Designing a nanobody against a bacterial TPM domain

The site on this TPM domain-containing protein, from candidate-phyla bacteria, poses a problem of mixed chemistry. Its helices and an adjoining loop present greasy side chains alongside charges and polar backbone groups. A binder must cover nonpolar surface while replacing the hydrogen bonds that nearby polar groups would otherwise make with water. All structures and binding effects described here come from prediction rather than measurement.

Target sequence: MKVTPENILTEQEKIMLQAGINTAESRTTGRIRVHIEKKAGRDPFERARAVFETYSLNNSTDKNCVLLYISTADRKFVVFADDGINGKVPEGFWKHVSDSVTGKLKEGQFSIGLTAAVNLTGSMLADFFPAISINEAAQ

Starting nanobody: QVQLVESGGGLVQAGGSLRLSCAASGSTGIIRMTGWYRQAPGKQRELVAAIFSSGDTLYADSVKGRFTLSRDNAKNTVYLQMNSLKPEDTAVYYCNVIARPEYWGQGTQVTVSS

A model of the two together, with the target as the first chain:
Amino acid sequence: MKVTPENILTEQEKIMLQAGINTAESRTTGRIRVHIEKKAGRDPFERARAVFETYSLNNSTDKNCVLLYISTADRKFVVFADDGINGKVPEGFWKHVSDSVTGKLKEGQFSIGLTAAVNLTGSMLADFFPAISINEAAQ
Amino acid sequence: QVQLVESGGGLVQAGGSLRLSCAASGSTGIIRMTGWYRQAPGKQRELVAAIFSSGDTLYADSVKGRFTLSRDNAKNTVYLQMNSLKPEDTAVYYCNVIARPEYWGQGTQVTVSS
Repeated sequence: MKVTPENILTEQEKIMLQAGINTAESRTTGRIRVHIEKKAGRDPFERARAVFETYSLNNSTDKNCVLLYISTADRKFVVFADDGINGKVPEGFWKHVSDSVTGKLKEGQFSIGLTAAVNLTGSMLADFFPAISINEAAQ
Repeated sequence: QVQLVESGGGLVQAGGSLRLSCAASGSTGIIRMTGWYRQAPGKQRELVAAIFSSGDTLYADSVKGRFTLSRDNAKNTVYLQMNSLKPEDTAVYYCNVIARPEYWGQGTQVTVSS
């Protein structure tokens, strides 16, 4: 069966993914957006940047939004993170994340790979941009 | 306010194993991410492995399958088990703790002889 943006996830997988995103965002001031489309064109990174800007993810105060971008026909996964995140994570951090997930996507384990990316992204955002800092202010 | 004590480095032959420890003491508050970094002479510091407050882990490709992070929350200690060591693993290994503020250890030398 041809994989399309419409069929790459079952209805149950879509529900679980959205629940995972909601859980991740509840722990942070950052946001996570997943975007799935058929083709990225010549440059998947430039396409991801355009999508990031179309969703206005670049308009956060802390510059802490992340786009998880997938092109189904190209089997590409791109993480596009704003400058507030990239200023905190070590050089090469996102490359390591992308490389570890790309193997799962190429093996046809798309739901597993995407869920792992959301969870790891959420863990990073919760650690660097926690939603609640009352206890830390008392420190 | 927080002190990090790294231990477990040393000299080992290729194929051998070492276990590094990073123990945090003092007024740590909420410990978030703990990471291990390494720096070989003449090279830039690189991330080796990280464990997030959630328990999720991330490893550099060069160490996947050979290195394992674990955490003992009762002791505020993170361990890096390093197996199948290679001469290219030779470096000073640094522990980094994100607990507002960020803390770094002084480093522990790992030398892998051929």

Numbering runs sequentially along each chain and follows no antibody scheme. At the start, the binder's CDR2 loop makes most of the contacts, with support from CDR1 and CDR3. Each variant is compared with the parent, the best design up to that point.

The first variant changes arginine 32 to lysine and leucine 58 to glycine, and it scores below the parent. The binder's Arg32 rests against target Asp127 and Pro130, while its Leu58 lies on target Phe93 and His96. The variant cannot be placed reliably, so its contacts are unknown. Glycine has no side chain to cover those rings, a plausible cost, but the changes are not tested separately.

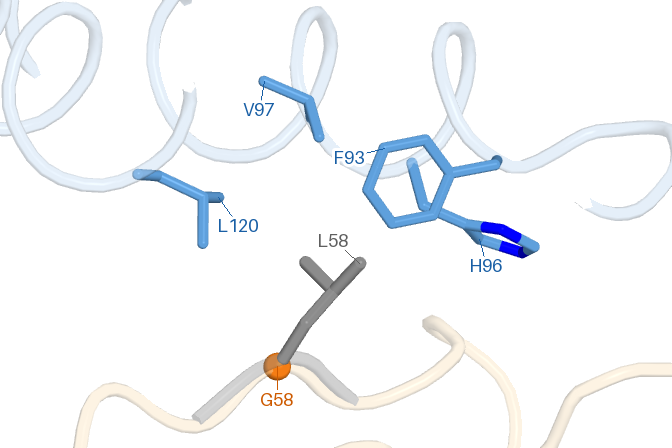
Leucine 58 to glycine near target Phe93, His96, Val97 and Leu120, with the variant laid onto the parent's pose; close-ups show old side chains in gray, new ones in orange and target residues in blue. Throughout, dashed lines are the polar contacts of just the one model drawn; some don't hold up in repeat predictions, and the text doesn't count them.

With phenylalanine 52 to proline and isoleucine 98 to leucine, predicted affinity is much lower. The parent's Phe52 spreads across target Phe93, Leu120, Ser123, Met124 and Asp127, and its Ile98 meets target Phe128. No dependable binding geometry emerges for the variant. Proline removes a broad aromatic face and constrains the backbone, making it the likelier culprit, although leucine may contribute.

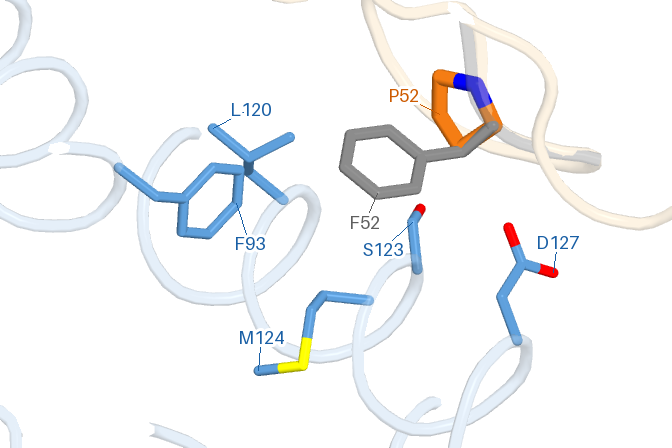
Phenylalanine 52 to proline, laid onto the parent's pose, with target Phe93, Leu120, Ser123, Met124 and Asp127.

Combining arginine 32 to glutamate, methionine 33 to phenylalanine and phenylalanine 52 to tyrosine is expected to hurt greatly. The model leaves the placement uncertain. In the parent's arrangement, Glu32 would bring a negative charge beside target Asp127, and Tyr52 would add a hydroxyl to a largely nonpolar patch. Either could be costly, and the effect of Phe33 cannot be separated out.

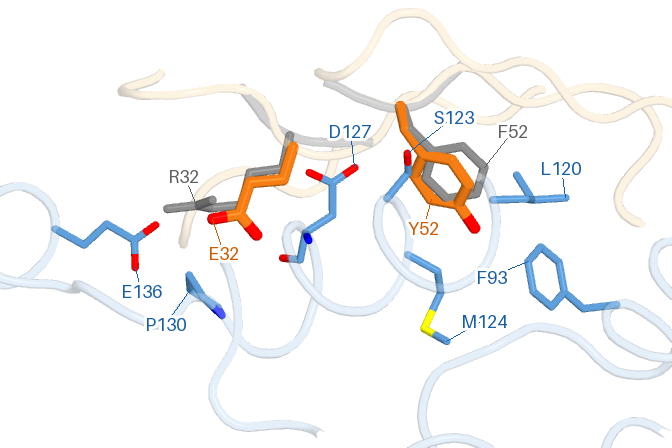
Phenylalanine 52 to tyrosine and arginine 32 to glutamate, laid onto the parent's pose, with target Phe93, Leu120, Ser123, Met124, Asp127, Pro130 and Glu136.

Methionine 33 to phenylalanine, on its own, scores far above the parent. The binder's Met33 only grazes target Asp127, whereas Phe33 sits against target Pro90 and Phe128. A rigid aromatic ring suits proline and phenylalanine neighbors, and probably buries surface that methionine leaves uncovered. The gain comes even though binder Arg100 stops packing against target Glu136, and it shows how a combination can hide a useful change. This variant becomes the parent.

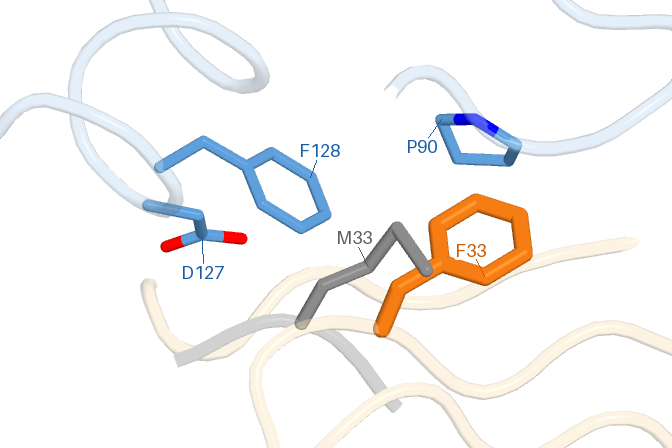
Methionine 33 to phenylalanine, with target Pro90, Asp127 and Phe128.

A variant carrying isoleucine 30 to arginine, arginine 32 to phenylalanine and phenylalanine 52 to leucine is far inferior by the score. In this parent, Ile30 touches target Glu136, and Arg32 forms a salt bridge with it while leaning on Asp127. The variant has no trustworthy pose. Losing the charge at 32 and shrinking the side chain at 52 are both reasonable explanations.

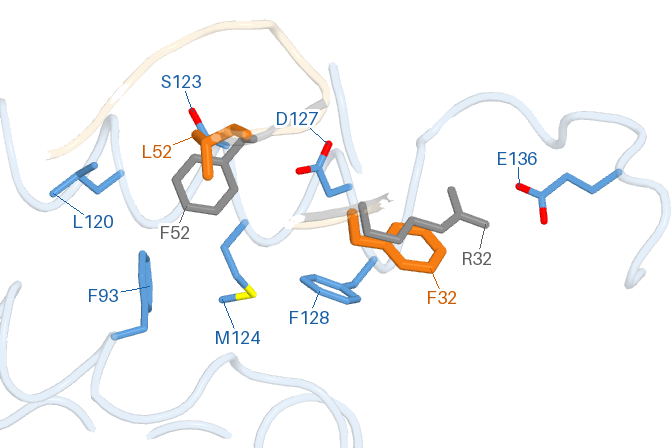
Arginine 32 to phenylalanine and phenylalanine 52 to leucine, laid onto the parent's pose, with target Phe93, Leu120, Ser123, Met124, Asp127, Phe128 and Glu136.

For arginine 32 to lysine together with glutamate 102 to arginine, predicted affinity is higher. The binder's Lys32 gives up the Glu136 salt bridge but packs against target Asp127 and Phe128. Its Glu102 has no consistent partner, whereas Arg102 hydrogen-bonds to the backbone of target Gly87, Lys88 and Val89. Arginine's branched tip can donate to backbone carbonyls, which glutamate cannot. That is an appealing explanation, but the credit belongs to the pair, and both changes carry forward.

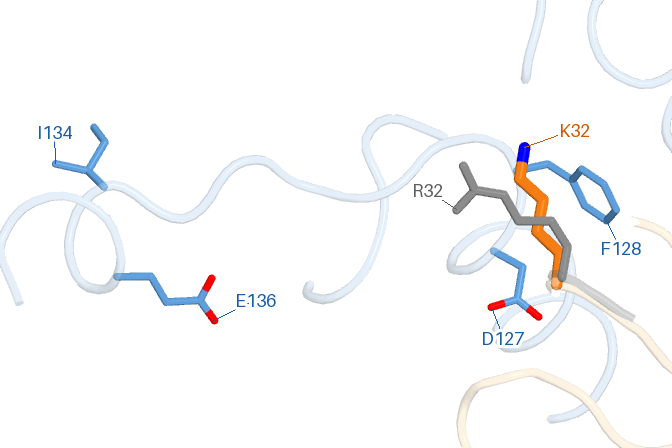
Arginine 32 to lysine, with target Asp127, Phe128, Ile134 and Glu136.

Changing lysine 32 to arginine, phenylalanine 33 to valine and serine 53 to aspartate gives a variant that scores far below the parent. The parent's Ser53 hydrogen-bonds to target Asp127 through both backbone and side chain. Aspartate there would set like charges together, while valine offers less reach toward target Pro90. The modelled nanobody adopts a different pose: Asp53 pairs with target Arg47, Val33 brushes target Ala50 and Thr54, and Arg32 has no regular partner. The new salt bridge apparently cannot replace the original interface.

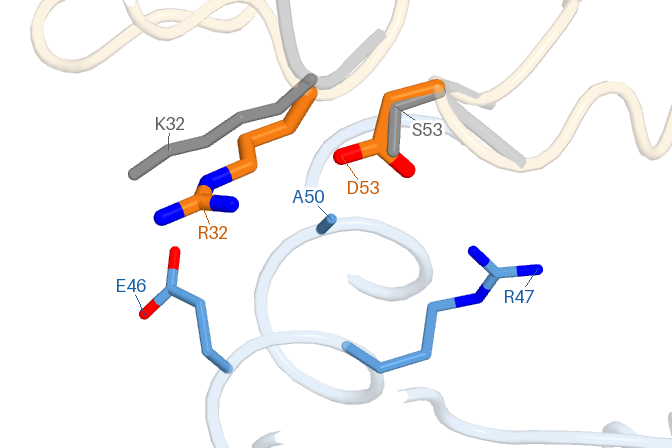
Lysine 32 to arginine and serine 53 to aspartate, with the parent laid onto the new pose near target Glu46, Arg47 and Ala50.

Leucine 58 to phenylalanine with arginine 102 to lysine makes predicted affinity much lower. The binder's Phe58 meets the same target residues as leucine, Phe93, His96 and Leu120, so its extra bulk finds no new partner. Lys102 keeps the hydrogen bond to target Val89 but loses those to Gly87 and Lys88. This suggests that arginine's shape matters beyond its charge, though the larger side chain at 58 may share the blame.

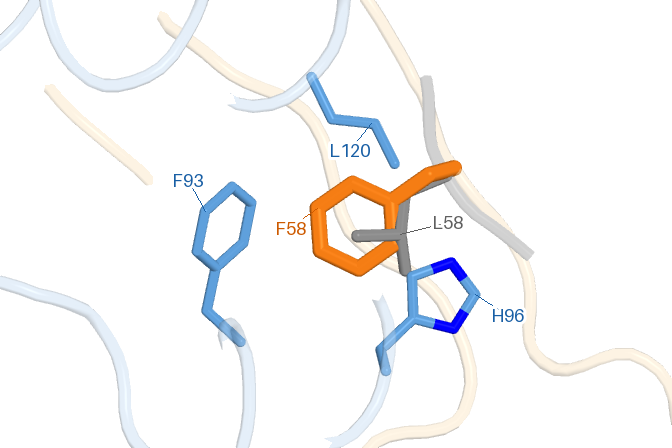
Leucine 58 to phenylalanine, with target Phe93, His96 and Leu120.

The pairing of phenylalanine 52 to tyrosine and aspartate 56 to leucine is expected to hurt severely. The parent's Asp56 hydrogen-bonds to target Ser123, which leucine's side chain cannot do, and tyrosine again adds a hydroxyl near target Phe93 and Met124. The variant's position is unresolved. Every replacement of Phe52 so far has fared badly, but always alongside other changes.

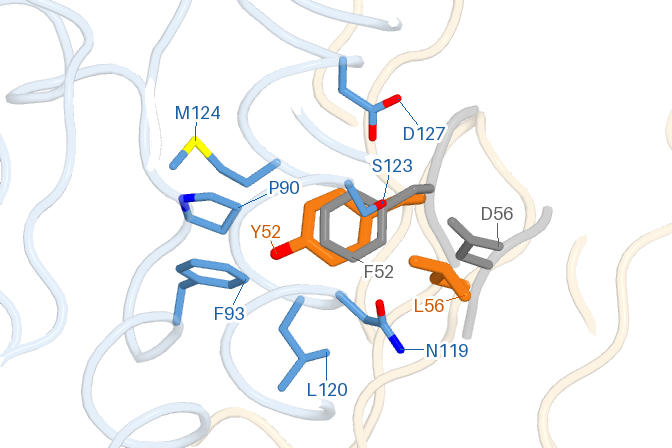
Phenylalanine 52 to tyrosine and aspartate 56 to leucine, with target Pro90, Phe93, Asn119, Leu120, Ser123, Met124 and Asp127.

Aspartate 56 to glutamine plus isoleucine 98 to tryptophan is inferior by the score. The binder's Gln56 keeps the bond to target Ser123 and reaches Asn119 and Leu120. Trp98 stays on target Phe128, trades Pro90 for Lys88 and bonds to the Asp127 backbone. Binder Phe33 and Ser54 also gain contacts, but Lys32 leaves target Phe128, and Arg102 loses its bonds to Gly87 and Val89. The bulky indole may disturb its neighbors, costing more than the added contacts return.

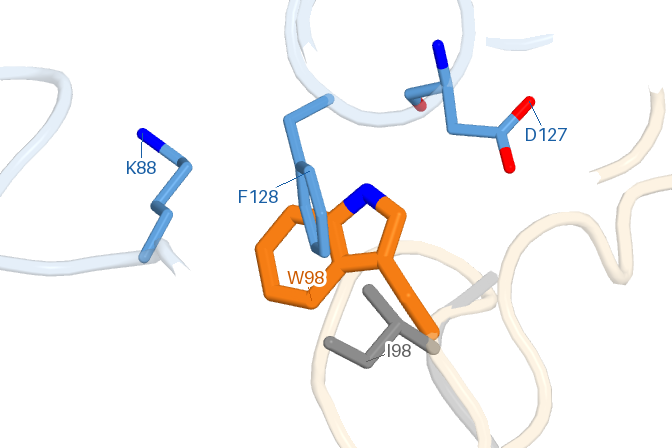
Isoleucine 98 to tryptophan, with the parent laid onto the new pose near target Lys88, Asp127 and Phe128.

Leucine 58 to tyrosine, alone, scores far below the parent. Leucine fits against target Phe93, His96 and Leu120, but with tyrosine the model settles on no reliable arrangement. Since nothing else changes, the loss belongs to this position. The longer, hydroxyl-tipped ring probably fits poorly where a compact nonpolar group sits well.

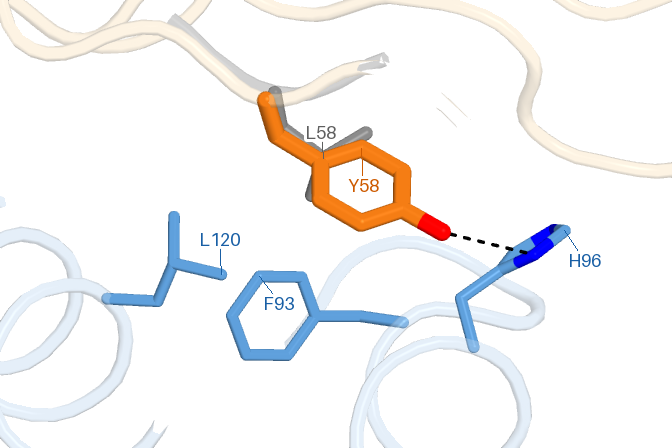
Leucine 58 to tyrosine, with target Phe93, His96 and Leu120.

Together, isoleucine 30 to serine, tyrosine 59 to isoleucine and arginine 100 to aspartate are superior by the score. Binder positions 30 and 100 have no persistent target contact before or after, and position 59 only skims target His96 in both designs. The contacts do not explain the gain, and no single change can claim it. All three pass into the new parent.

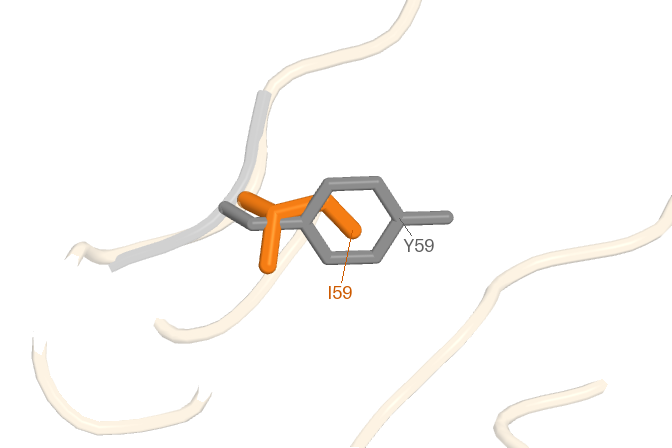
Tyrosine 59 to isoleucine, with no target residue close enough to be drawn.

With glycine 29 to histidine and proline 101 to arginine, predicted affinity is about the same. Neither binder position engages the target steadily in either design, which fits the neutral result. The parent stays.

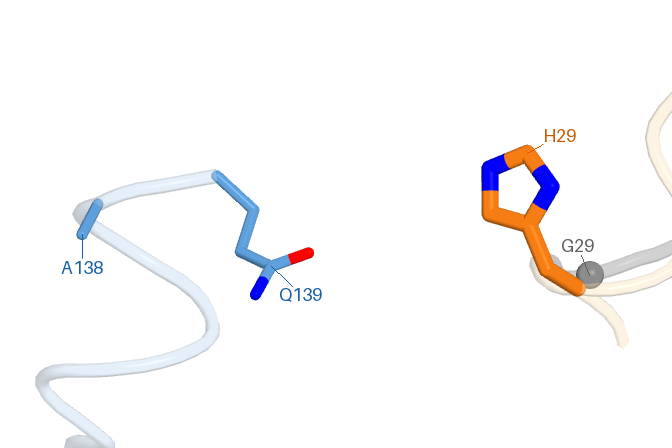
Glycine 29 to histidine, with target Ala138 and Gln139.

Aspartate 56 to glutamate, leucine 58 to phenylalanine and isoleucine 59 to phenylalanine are jointly expected to hurt. In this parent, Asp56 forms a salt bridge with target Arg27 and both packs against and bonds to Ser123. Glu56 keeps only the hydrogen bond, suggesting that the longer chain misplaces the charge. Binder Phe58 again finds no new partner, and Phe59 remains at the fringe of target His96.

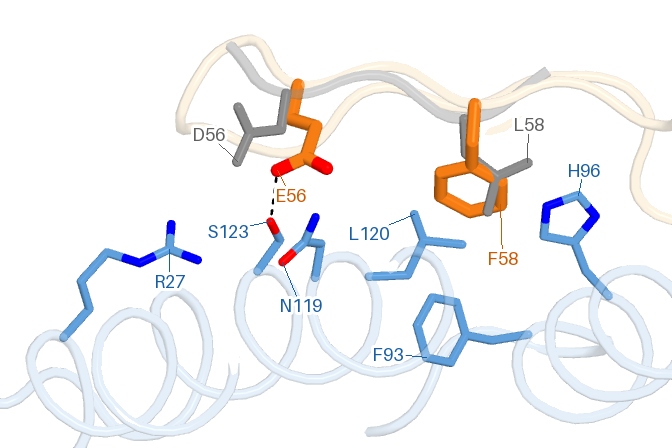
Leucine 58 to phenylalanine and aspartate 56 to glutamate, with target Arg27, Phe93, His96, Asn119, Leu120 and Ser123.

The variant with glycine 29 to leucine and serine 30 to glycine is far inferior by the score. Neither position holds the target directly, yet the pose shifts. Binder Phe33 gains contacts with target Asp127 and Phe128, and Phe52 with Leu120, while Lys32 loses target Phe128 and framework Tyr37 loses target Glu91. Moving a flexible glycine may reshape CDR1 and so alter how the whole nanobody sits.

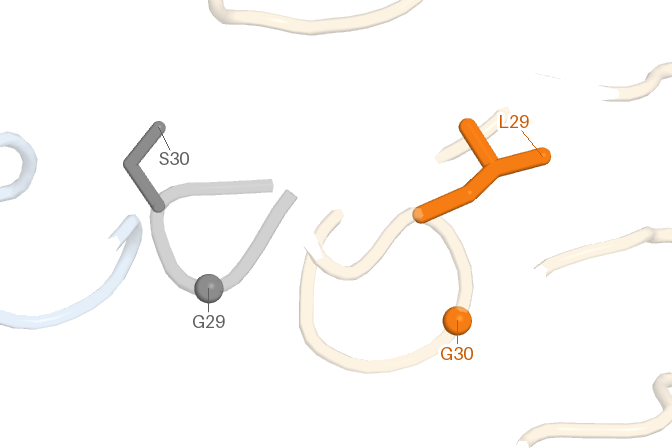
Serine 30 to glycine and glycine 29 to leucine, with the parent laid onto the new pose and no target residue close enough to be drawn.

The best design overall carries Ser30, Lys32, Phe33, Ile59, Asp100 and Arg102. It scores far above the starting nanobody, and its interface is predicted with confidence.

Final sequence: QVQLVESGGGLVQAGGSLRLSCAASGSTGSIKFTGWYRQAPGKQRELVAAIFSSGDTLIADSVKGRFTLSRDNAKNTVYLQMNSLKPEDTAVYYCNVIADPRYWGQGTQVTVSS

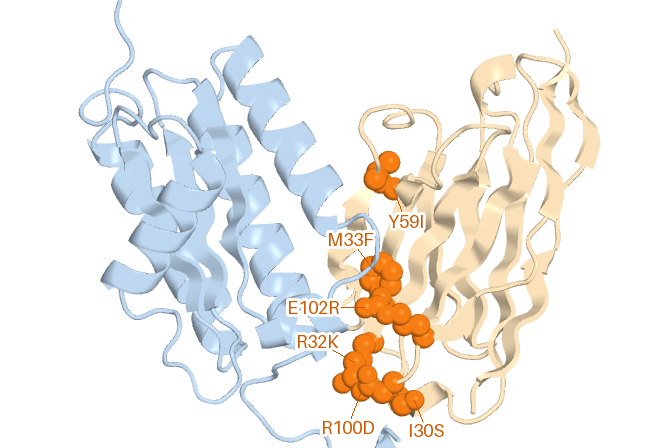
The final complex, with the target in pale blue, the binder in pale orange and side chains that differ from the start as orange spheres.

For this target, the predictions favor closely fitted nonpolar side chains: binder Phe33 on target Pro90, Ile98 on Pro90 and Phe128, Phe52 on Phe93 and Met124, and Leu58 on Phe93, His96 and Leu120. Single changes support the choices at 33 and 58; the rest are inferred from combinations and contacts.

Around that core, they favor polar groups of the right reach. Binder Lys32 and Ser53 hydrogen-bond to target Asp127, Asp56 joins target Arg27 and Ser123, and Arg102 donates to the target backbone from Gly87 to Val89. The framework's Tyr37, Arg45 and Trp104 gather around target Glu91.

The predictions argue against acidic side chains facing target Asp127, replacing binder Phe52, aromatic rings at 58, tryptophan at 98 and swapping Arg102 for lysine. They also suggest care with CDR1 positions 29 and 30, which can affect the pose without steadily touching the target.